Interviewer: What surface of the target does this nanobody cover?

Designer: The target is the small ribosomal subunit protein bS16 from Poriferisphaera corsica, and the binder lies across a group of strands and the helices beside them, a mix of aromatic, polar and charged residues. Every structure and outcome here is computed, not measured.

Interviewer: The target sequence is: MVRLRLTRMGRTHSPYYRICAMDSRSARDSRAIEYLGQYDPCNKDEEKQINVNVERAQYWISVGAQPSETVASILKKAGVDPTPGKKA

The starting nanobody is: QVQLVETGGGLVQAGGSLRLSCATSGFTSSNSFMGWYRQAPGKERELVASINSYGDTYYADSVKGRFTISRDNAKNTISLEMNSLKPDDTAVYYCNINPPGRRARSNWGQGTQVTVSS

Backbone model:
Amino acid sequence: MVRLRLTRMGRTHSPYYRICAMDSRSARDSRAIEYLGQYDPCNKDEEKQINVNVERAQYWISVGAQPSETVASILKKAGVDPTPGKKA
Amino acid sequence: QVQLVETGGGLVQAGGSLRLSCATSGFTSSNSFMGWYRQAPGKERELVASINSYGDTYYADSVKGRFTISRDNAKNTISLEMNSLKPDDTAVYYCNINPPGRRARSNWGQGTQVTVSS
């Protein structure tokens, strides 16, 4: 099963995150299948907080990938319905 | 409008090198999540390499150590240097840009063919 998760990046006081497609059978720190974008909640410009490849995220959702609650919220803001199995 | 123009594809022998380039317009490359994908006939499009707005790079396992993604923000371009090419690298290579924000759209180039002969 594929999950869509955040991976923490950046400095201790200024974290940002990779948005990743990952195989849930792997260890938590295993390599991503695909790097889909970035999330920077610390960016003061709200519009720059989210960069996501919406077409690739939609592909993973359409094949049943399970987003975390935070990734689901991010996808909604980017215009992607995060319901697993939802077609574009 | 955003335009993506890929160059640098072609036919090479196994073990050879190519450098792909992608010129972008309409967005600042420094604030975008960008990358290269490839698609071989009969296969799904797959991520090859990406670079985010912080300079964080990612490579598919199949290309690590052979391919290098880079970005030139002054020229609004990204490049993919491909070394030690294998027949399995044969595909159409697509440039991709993802600008920030809620109205962000994924943008793709037309693709450039890379063919690696044995």

Numbering runs sequentially along each chain, without an antibody scheme. Mutations are always in the binder, and each variant is compared with the baseline, the best design so far.

Take N31L+F33W+Y58L. The N31 backbone hydrogen-bonds to target N51, F33 rests on target Y35, L36 and G37, and Y58 leans on target Y35 while bonding to the target's A32 backbone. Keep, cut, or indifferent?

Designer: Cut; predicted binding is far worse. No reliable binding mode emerges. Tryptophan may crowd the strand, or leucine may cover target Y35 poorly, but the mutations can't be separated.

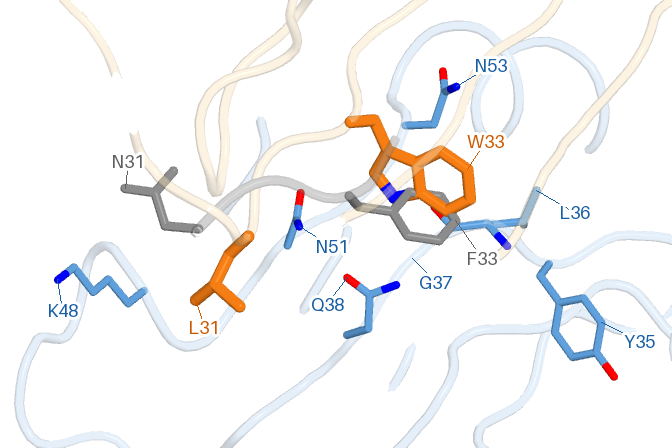
F33W and N31L near target Y35, G37 and N51, with old side chains gray, new ones orange and target residues blue. Dashes in these pictures mark polar contacts in a single prediction; a bond that most other predictions lack is treated as absent in the text.

Interviewer: R102, in CDR3, forms a salt bridge with target E46. Does R102L improve recognition?

Designer: No, predicted recognition is about the same, so the baseline stays. Leucine lies against target K77, and that nonpolar contact may offset the lost bridge.

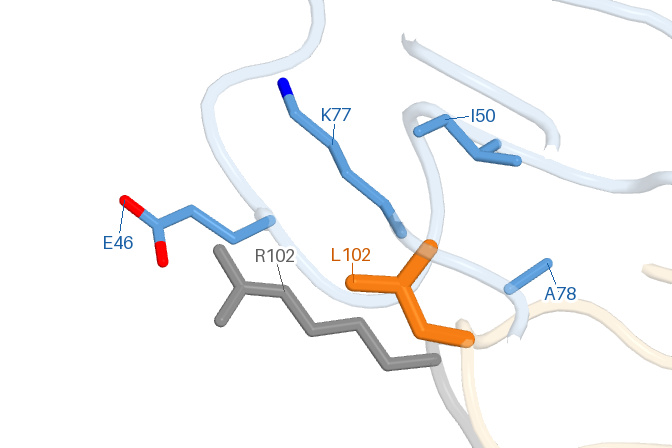
R102L with target E46, I50, K77 and A78.

Interviewer: D56 pairs with target R18 and hydrogen-bonds to target Y35. P100 rests on target K48, and S106 bonds to target N53 and the V54 backbone, beside E55. Characterise the outcome of D56F+P100S+S106F.

Designer: Severely impaired binding is predicted, with no dependable placement. Two small polar groups become bulky rings that can't make the same bonds, a plausible cause, though the proline goes too.

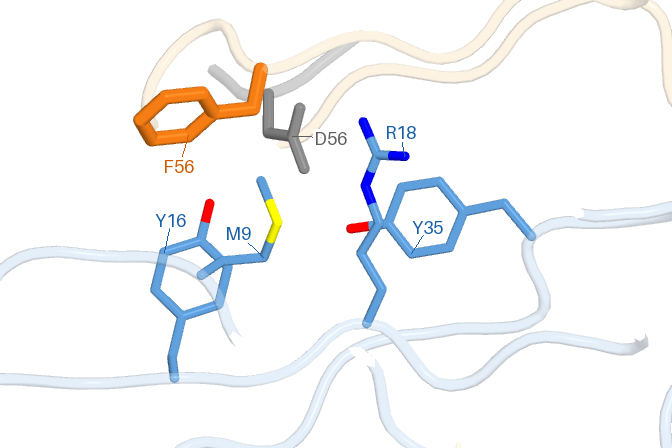
D56F, laid onto the earlier pose, with target Y16, R18 and Y35.

Interviewer: Y54, in CDR2, lies against target Y16, Q38 and D40, hydrogen-bonding to D40. G101 bonds backbone to backbone with target E47 and I50. What is the consequence of Y54I+G101R?

Designer: Decline, and the predicted drop is large. The complex is left uncertain. Isoleucine lacks the ring and hydroxyl, and arginine may not fit where glycine approaches so closely.

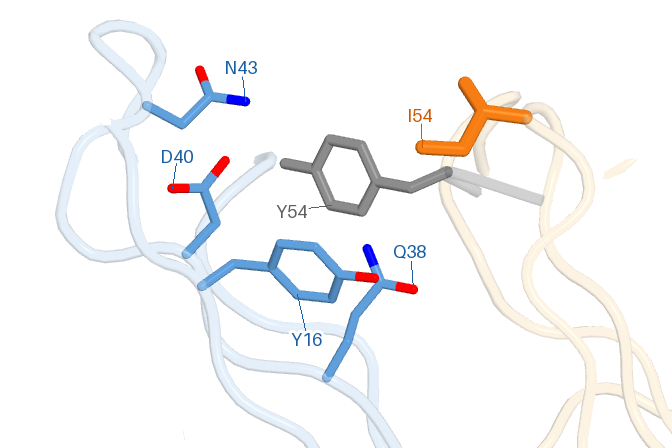
Y54I, laid onto the earlier pose, with target Y16, Q38 and D40.

Interviewer: N31 has its backbone bond to target N51, and D56 engages target R18 and Y35. How does binding shift, if at all, with N31E+D56E?

Designer: It hardly shifts in the prediction, and neither mutation is retained. E31 adds a salt bridge to target K48, while E56 keeps target R18 and bonds to Y16 instead of Y35. An extra charge pair may earn little when water competes for it.

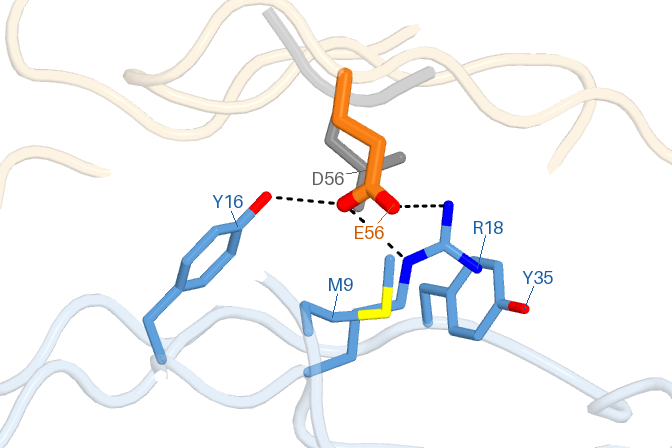
D56E with target Y16, R18 and Y35.

Interviewer: S29 has no lasting target contact, D56 pairs with target R18, and P100 meets target K48. How does S29D+D56T+P100I look?

Designer: Poor; modelled binding deteriorates sharply, and no trustworthy arrangement appears. Losing the acid at 56 or the proline's rigidity could be responsible.

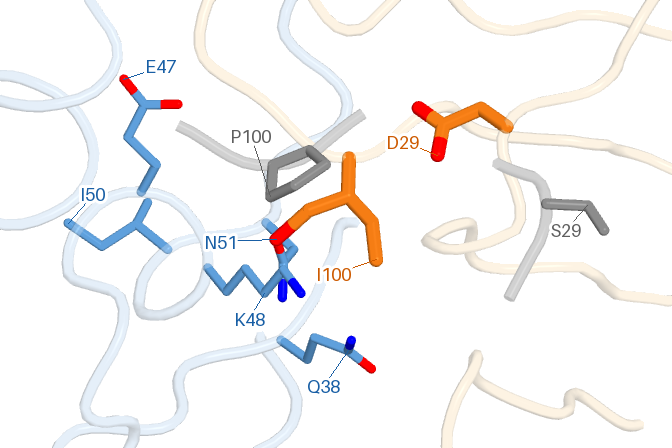
P100I and S29D with target E47, K48, I50 and N51.

Interviewer: Y58, in CDR2, touches target Y35 and bonds to the target's A32 backbone. What's your call on Y58W?

Designer: Keep; predicted binding improves, making this the baseline. The hydrogen bond goes, but tryptophan spreads over target R18, A32, I33, E34 and Y35. This patch appears to reward broad aromatic coverage more than that bond.

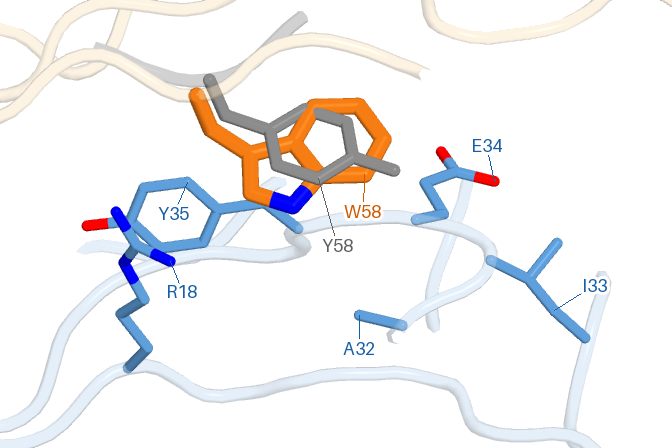
Y58W with target R18, A32, I33, E34 and Y35.

Interviewer: Y54 contacts target Y16 and Q38 and hydrogen-bonds to target D40. Does Y54L give better recognition?

Designer: No, predicted recognition is much worse. Leucine retains only target Y16. As the sole mutation, it suggests that hydrophobicity is insufficient here, and that tyrosine's reach and hydroxyl matter.

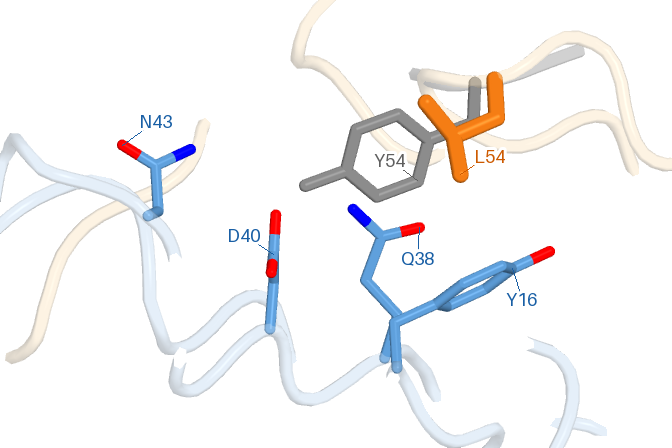
Y54L with target Y16, Q38 and D40.

Interviewer: N52 bonds to target Y35 and touches Q38, G101 holds the target's E47 and I50 backbone, and S106 bonds to target N53 beside E55. How would you characterise N52V+G101R+S106N?

Designer: Heavily impaired binding, by prediction, without a credible docked position. Valine gives up a polar side chain, and arginine again replaces the close-fitting glycine, but neither is tested alone.

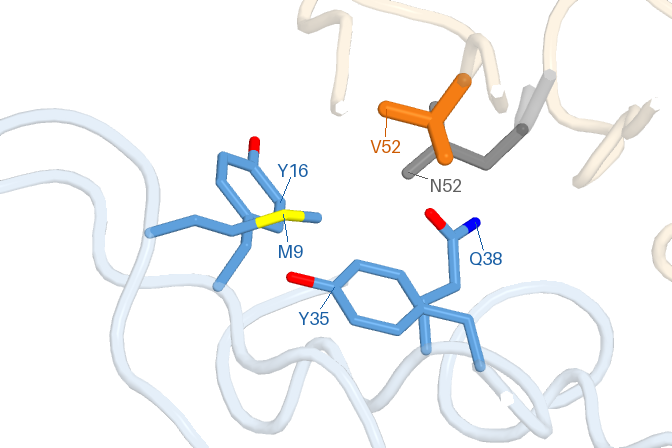
N52V with target Y16, Y35 and Q38.

Interviewer: In this baseline, D56 hydrogen-bonds to target Y16 and pairs with target R18. A verdict on D56N?

Designer: Decline, predicted to be steep, with no clear binding mode left. Asparagine is nearly the same shape but neutral, so the charge probably matters. That fits glutamate being tolerated, and the losses in variants carrying phenylalanine or threonine here.

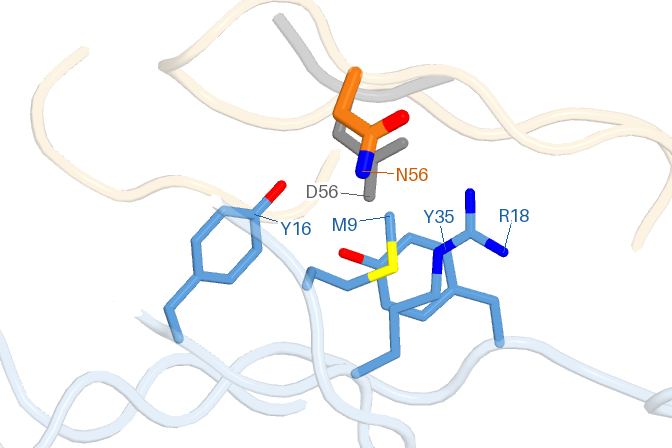
D56N, laid onto the earlier pose, with target Y16, R18 and Y35.

Interviewer: S32 grazes target N51, S50 grazes target Y35, and F33 covers target Y35 through G37. Which way, if any, does binding move with S32F+F33A+S50L?

Designer: Far downward in the prediction, and the binder finds no convincing seat. Alanine removes most of a contacting side chain, while the enlarged serine positions may lack room.

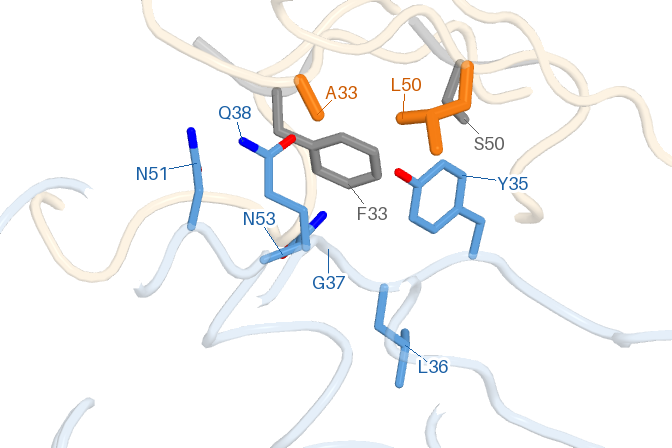
F33A and S50L, laid onto the earlier pose, with target Y35, L36 and G37.

Interviewer: F33, in CDR1, sits on target Y35, L36 and G37, and S53, in CDR2, hydrogen-bonds to target Q38. How does F33I+S53N look?

Designer: Promising: predicted binding improves, and both join the baseline. I33 touches target Y35, G37, Q38 and N51, and binder N53 keeps the bond to target Q38. Nearby, N98 gains bonds to target N51 and V52, while N31 and N52 lose earlier contacts. A branched side chain may fit this strand better, though the pair shares the credit.

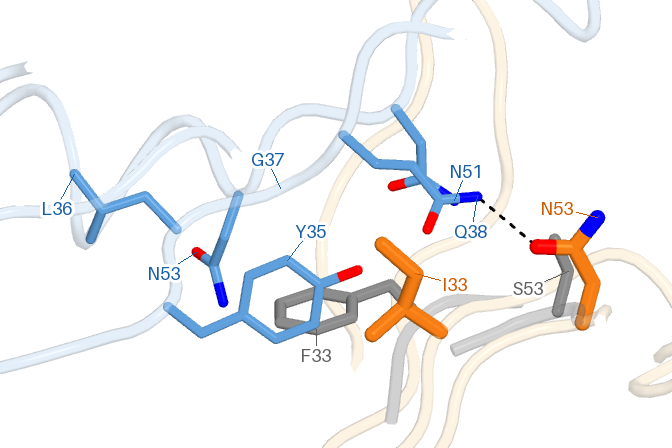
F33I and S53N with target Y35, G37, Q38 and N51.

Interviewer: Now D56 bonds only to target Y16. N98 bonds to target N51 and the V52 backbone and touches target N53, while R102 just brushes target E47, K77 and A78. Keep, cut, or indifferent on D56E+N98S+R102L?

Designer: Keep; computed binding improves, so all three carry forward. E56 both bonds to and rests against target Y16, S98 holds target N51 through backbone and side chain, and L102 settles against target I50, K77 and A78. Binder R105 also gains contact with target V54. Leucine plausibly suits that largely nonpolar patch, but R102L and D56E each appeared in neutral variants earlier, so the gain may depend on serine or on context.

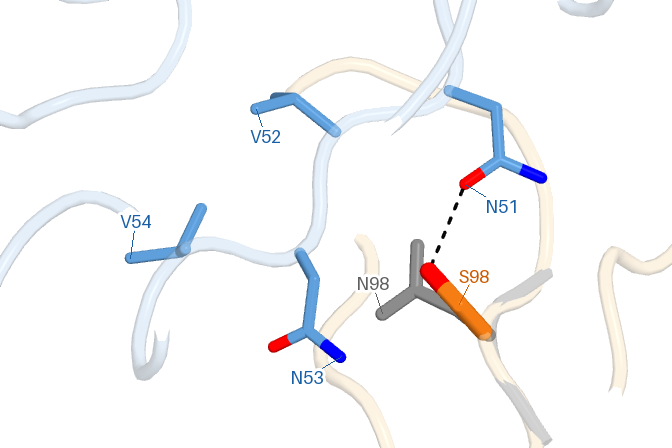
N98S with target N51, V52, N53 and V54.

Interviewer: Y54 touches target Y16 and bonds to D40, P100 rests on target K48 and N51, and G101 pairs with the target's E47 and I50 backbone. Does Y54E+P100I+G101P improve recognition?

Designer: No, predicted recognition worsens, and the binder sits differently. E54 has no stable partner, I100 moves to target N53 and R56, and P101 only skims target N53. Glutamate may be repelled by target D40, and proline lacks the backbone NH that glycine offers.

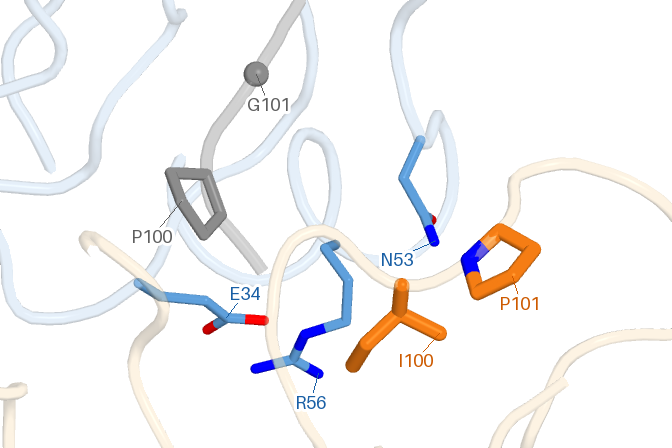
P100I and G101P, with the old binder laid onto the new pose, near target E34, N53 and R56.

Interviewer: N52 now bonds to target Y16 and Q38, binder N53 bonds to target Q38, and W58 spans target R18 and A32 through Y35. Characterise N52T+N53P+W58F.

Designer: Greatly impaired binding is predicted. T52 merely touches target Y35, P53 touches target Q38 without bonding, and F58 no longer reaches target R18, which also loses its bond to binder T57. New salt bridges from E56 to target R18 and D61 to target R31 apparently can't replace the lost bonds and coverage.

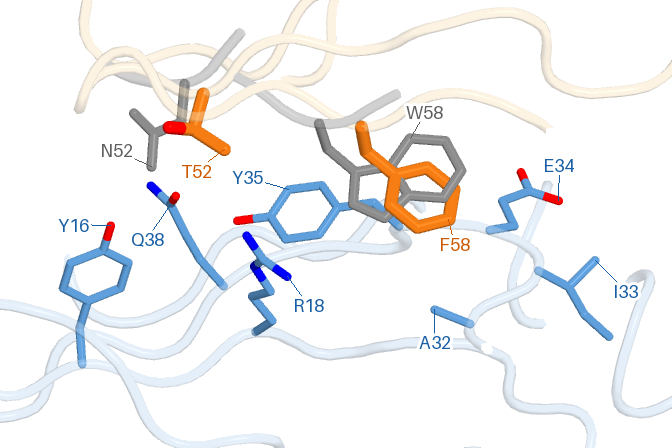
W58F and N52T with target Y16, R18, Y35 and Q38.

Interviewer: S98 bonds to target N51, P100 lies on target K48 and N51, and L102 meets target I50, K77 and A78. Sum up S98T+P100K+L102V.

Designer: Decline, according to the prediction. T98 keeps the backbone bond to target N51 but loses the side-chain one, K100 keeps proline's partners, and V102 falls short of target I50. Either loss could contribute, as could a positive charge beside target K48.

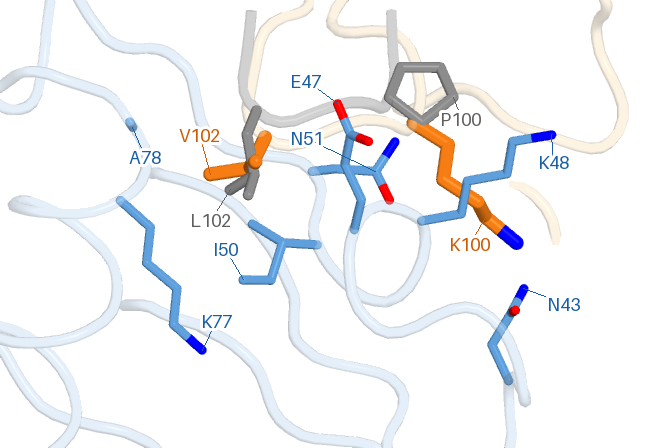
L102V and P100K with target K48, I50, N51, K77 and A78.

Interviewer: N52 bonds to target Y16 and Q38, P100 contacts target K48 and N51, and R105 touches target V54 and bonds to the target's A78 backbone. Does binding shift with N52V+P100A+R105Y?

Designer: It shifts strongly downward in the model, with no well-defined complex. Valine can't make asparagine's bonds and alanine may loosen CDR3, though I can't apportion the loss among the three.

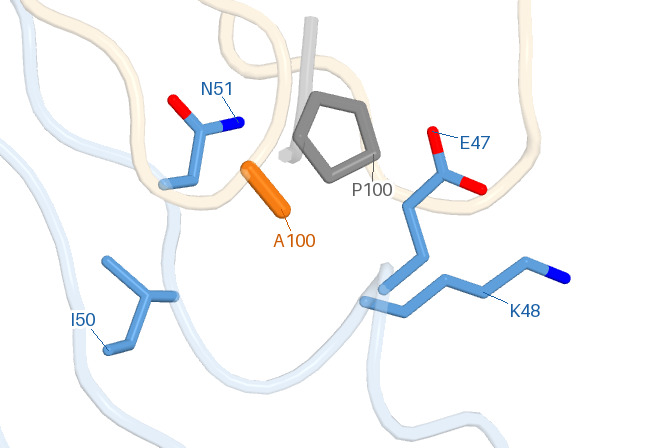
P100A, laid onto the earlier pose, with target E47, K48, I50 and N51.

Interviewer: S32 lightly touches target N51, and L102 sits against target I50, K77 and A78. How does S32H+L102E look?

Designer: Poor; predicted binding falls a long way and the binder slips. H32 finds no consistent partner, E102 only grazes target N51, and I33, L47 and N52 each lose contact with part of the target. Burying a charge on leucine's patch is probably costly, even near a lysine, but histidine may contribute.

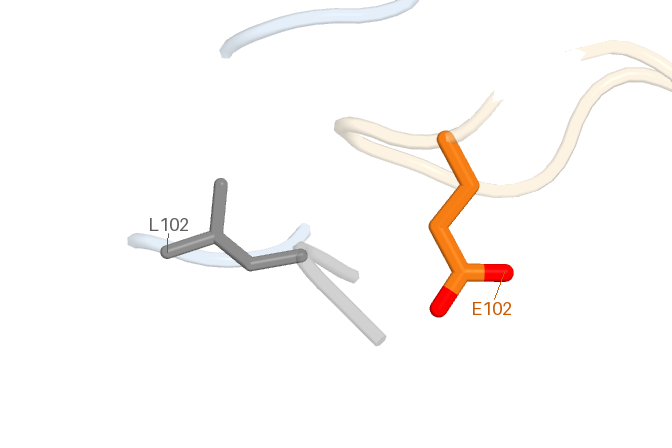
L102E, with the old binder laid onto the new pose and no target residue close enough to draw.

Interviewer: S98 bonds to target N51 with both backbone and side chain. Your call on S98A?

Designer: Cut; predicted binding worsens. Alanine keeps only the backbone bond, and P100 loses touch with target N51. Since only the hydroxyl is removed, it likely helps anchor this loop, consistent with the threonine variant losing the same bond.

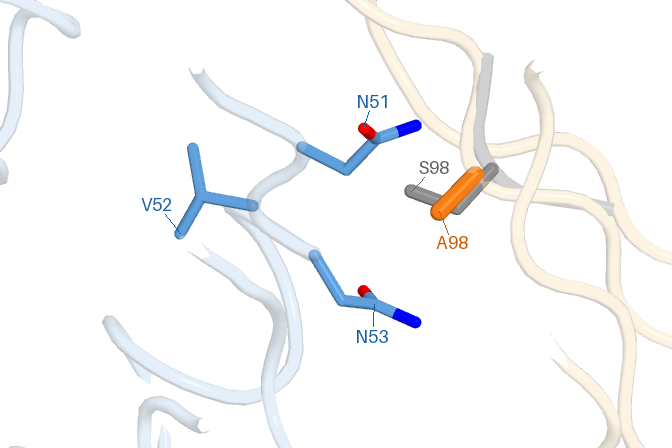
S98A with target N51, V52 and N53.

Interviewer: Which design comes out best overall?

Designer: The one carrying F33I+S53N+D56E+Y58W+N98S+R102L. It is predicted to bind far better than the start, with a confidently modelled interface.

Its sequence is: QVQLVETGGGLVQAGGSLRLSCATSGFTSSNSIMGWYRQAPGKERELVASINNYGETWYADSVKGRFTISRDNAKNTISLEMNSLKPDDTAVYYCNISPPGLRARSNWGQGTQVTVSS

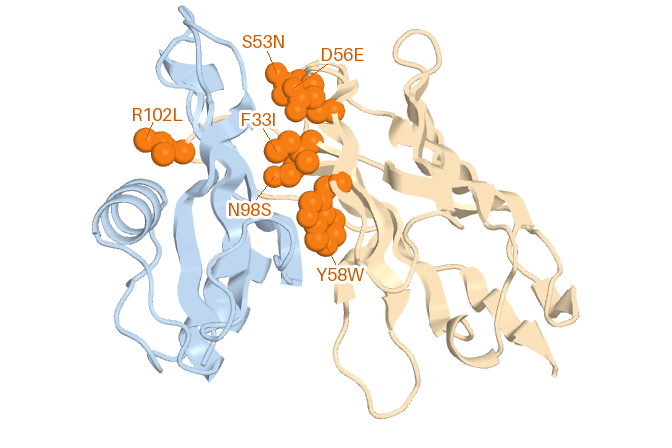
The final complex, with the target pale blue, the binder pale orange and side chains that differ from the start as orange spheres.

Interviewer: So what does this target want from a binder?

Designer: The predictions favor a broad aromatic at 58, covering target R18 and A32 through Y35, and tyrosine at 54, reaching target Y16 and D40. They favor an acid at 56, near target Y16 and R18, and a small hydrogen-bonding side chain at 98 for target N51. Single mutations support each of those.

With less certainty, since the evidence comes from combinations, they favor isoleucine at 33 against the target strand, asparagines at 52 and 53 for target Q38, and leucine at 102 on target I50, K77 and A78. Every variant replacing P100 or G101 fares worse, though always with other mutations. Framework Y37, L47 and W108 also contact target E34, Y35, E55 and R56, but are untested.

Avoid neutralising 56, swapping Y54 for an aliphatic residue or removing the hydroxyl at 98, and be wary of bulk at 32 or 101 and an acid at 102. Added salt bridges bring no evident gain in these predictions, which lean toward close fit and well-placed hydrogen bonds.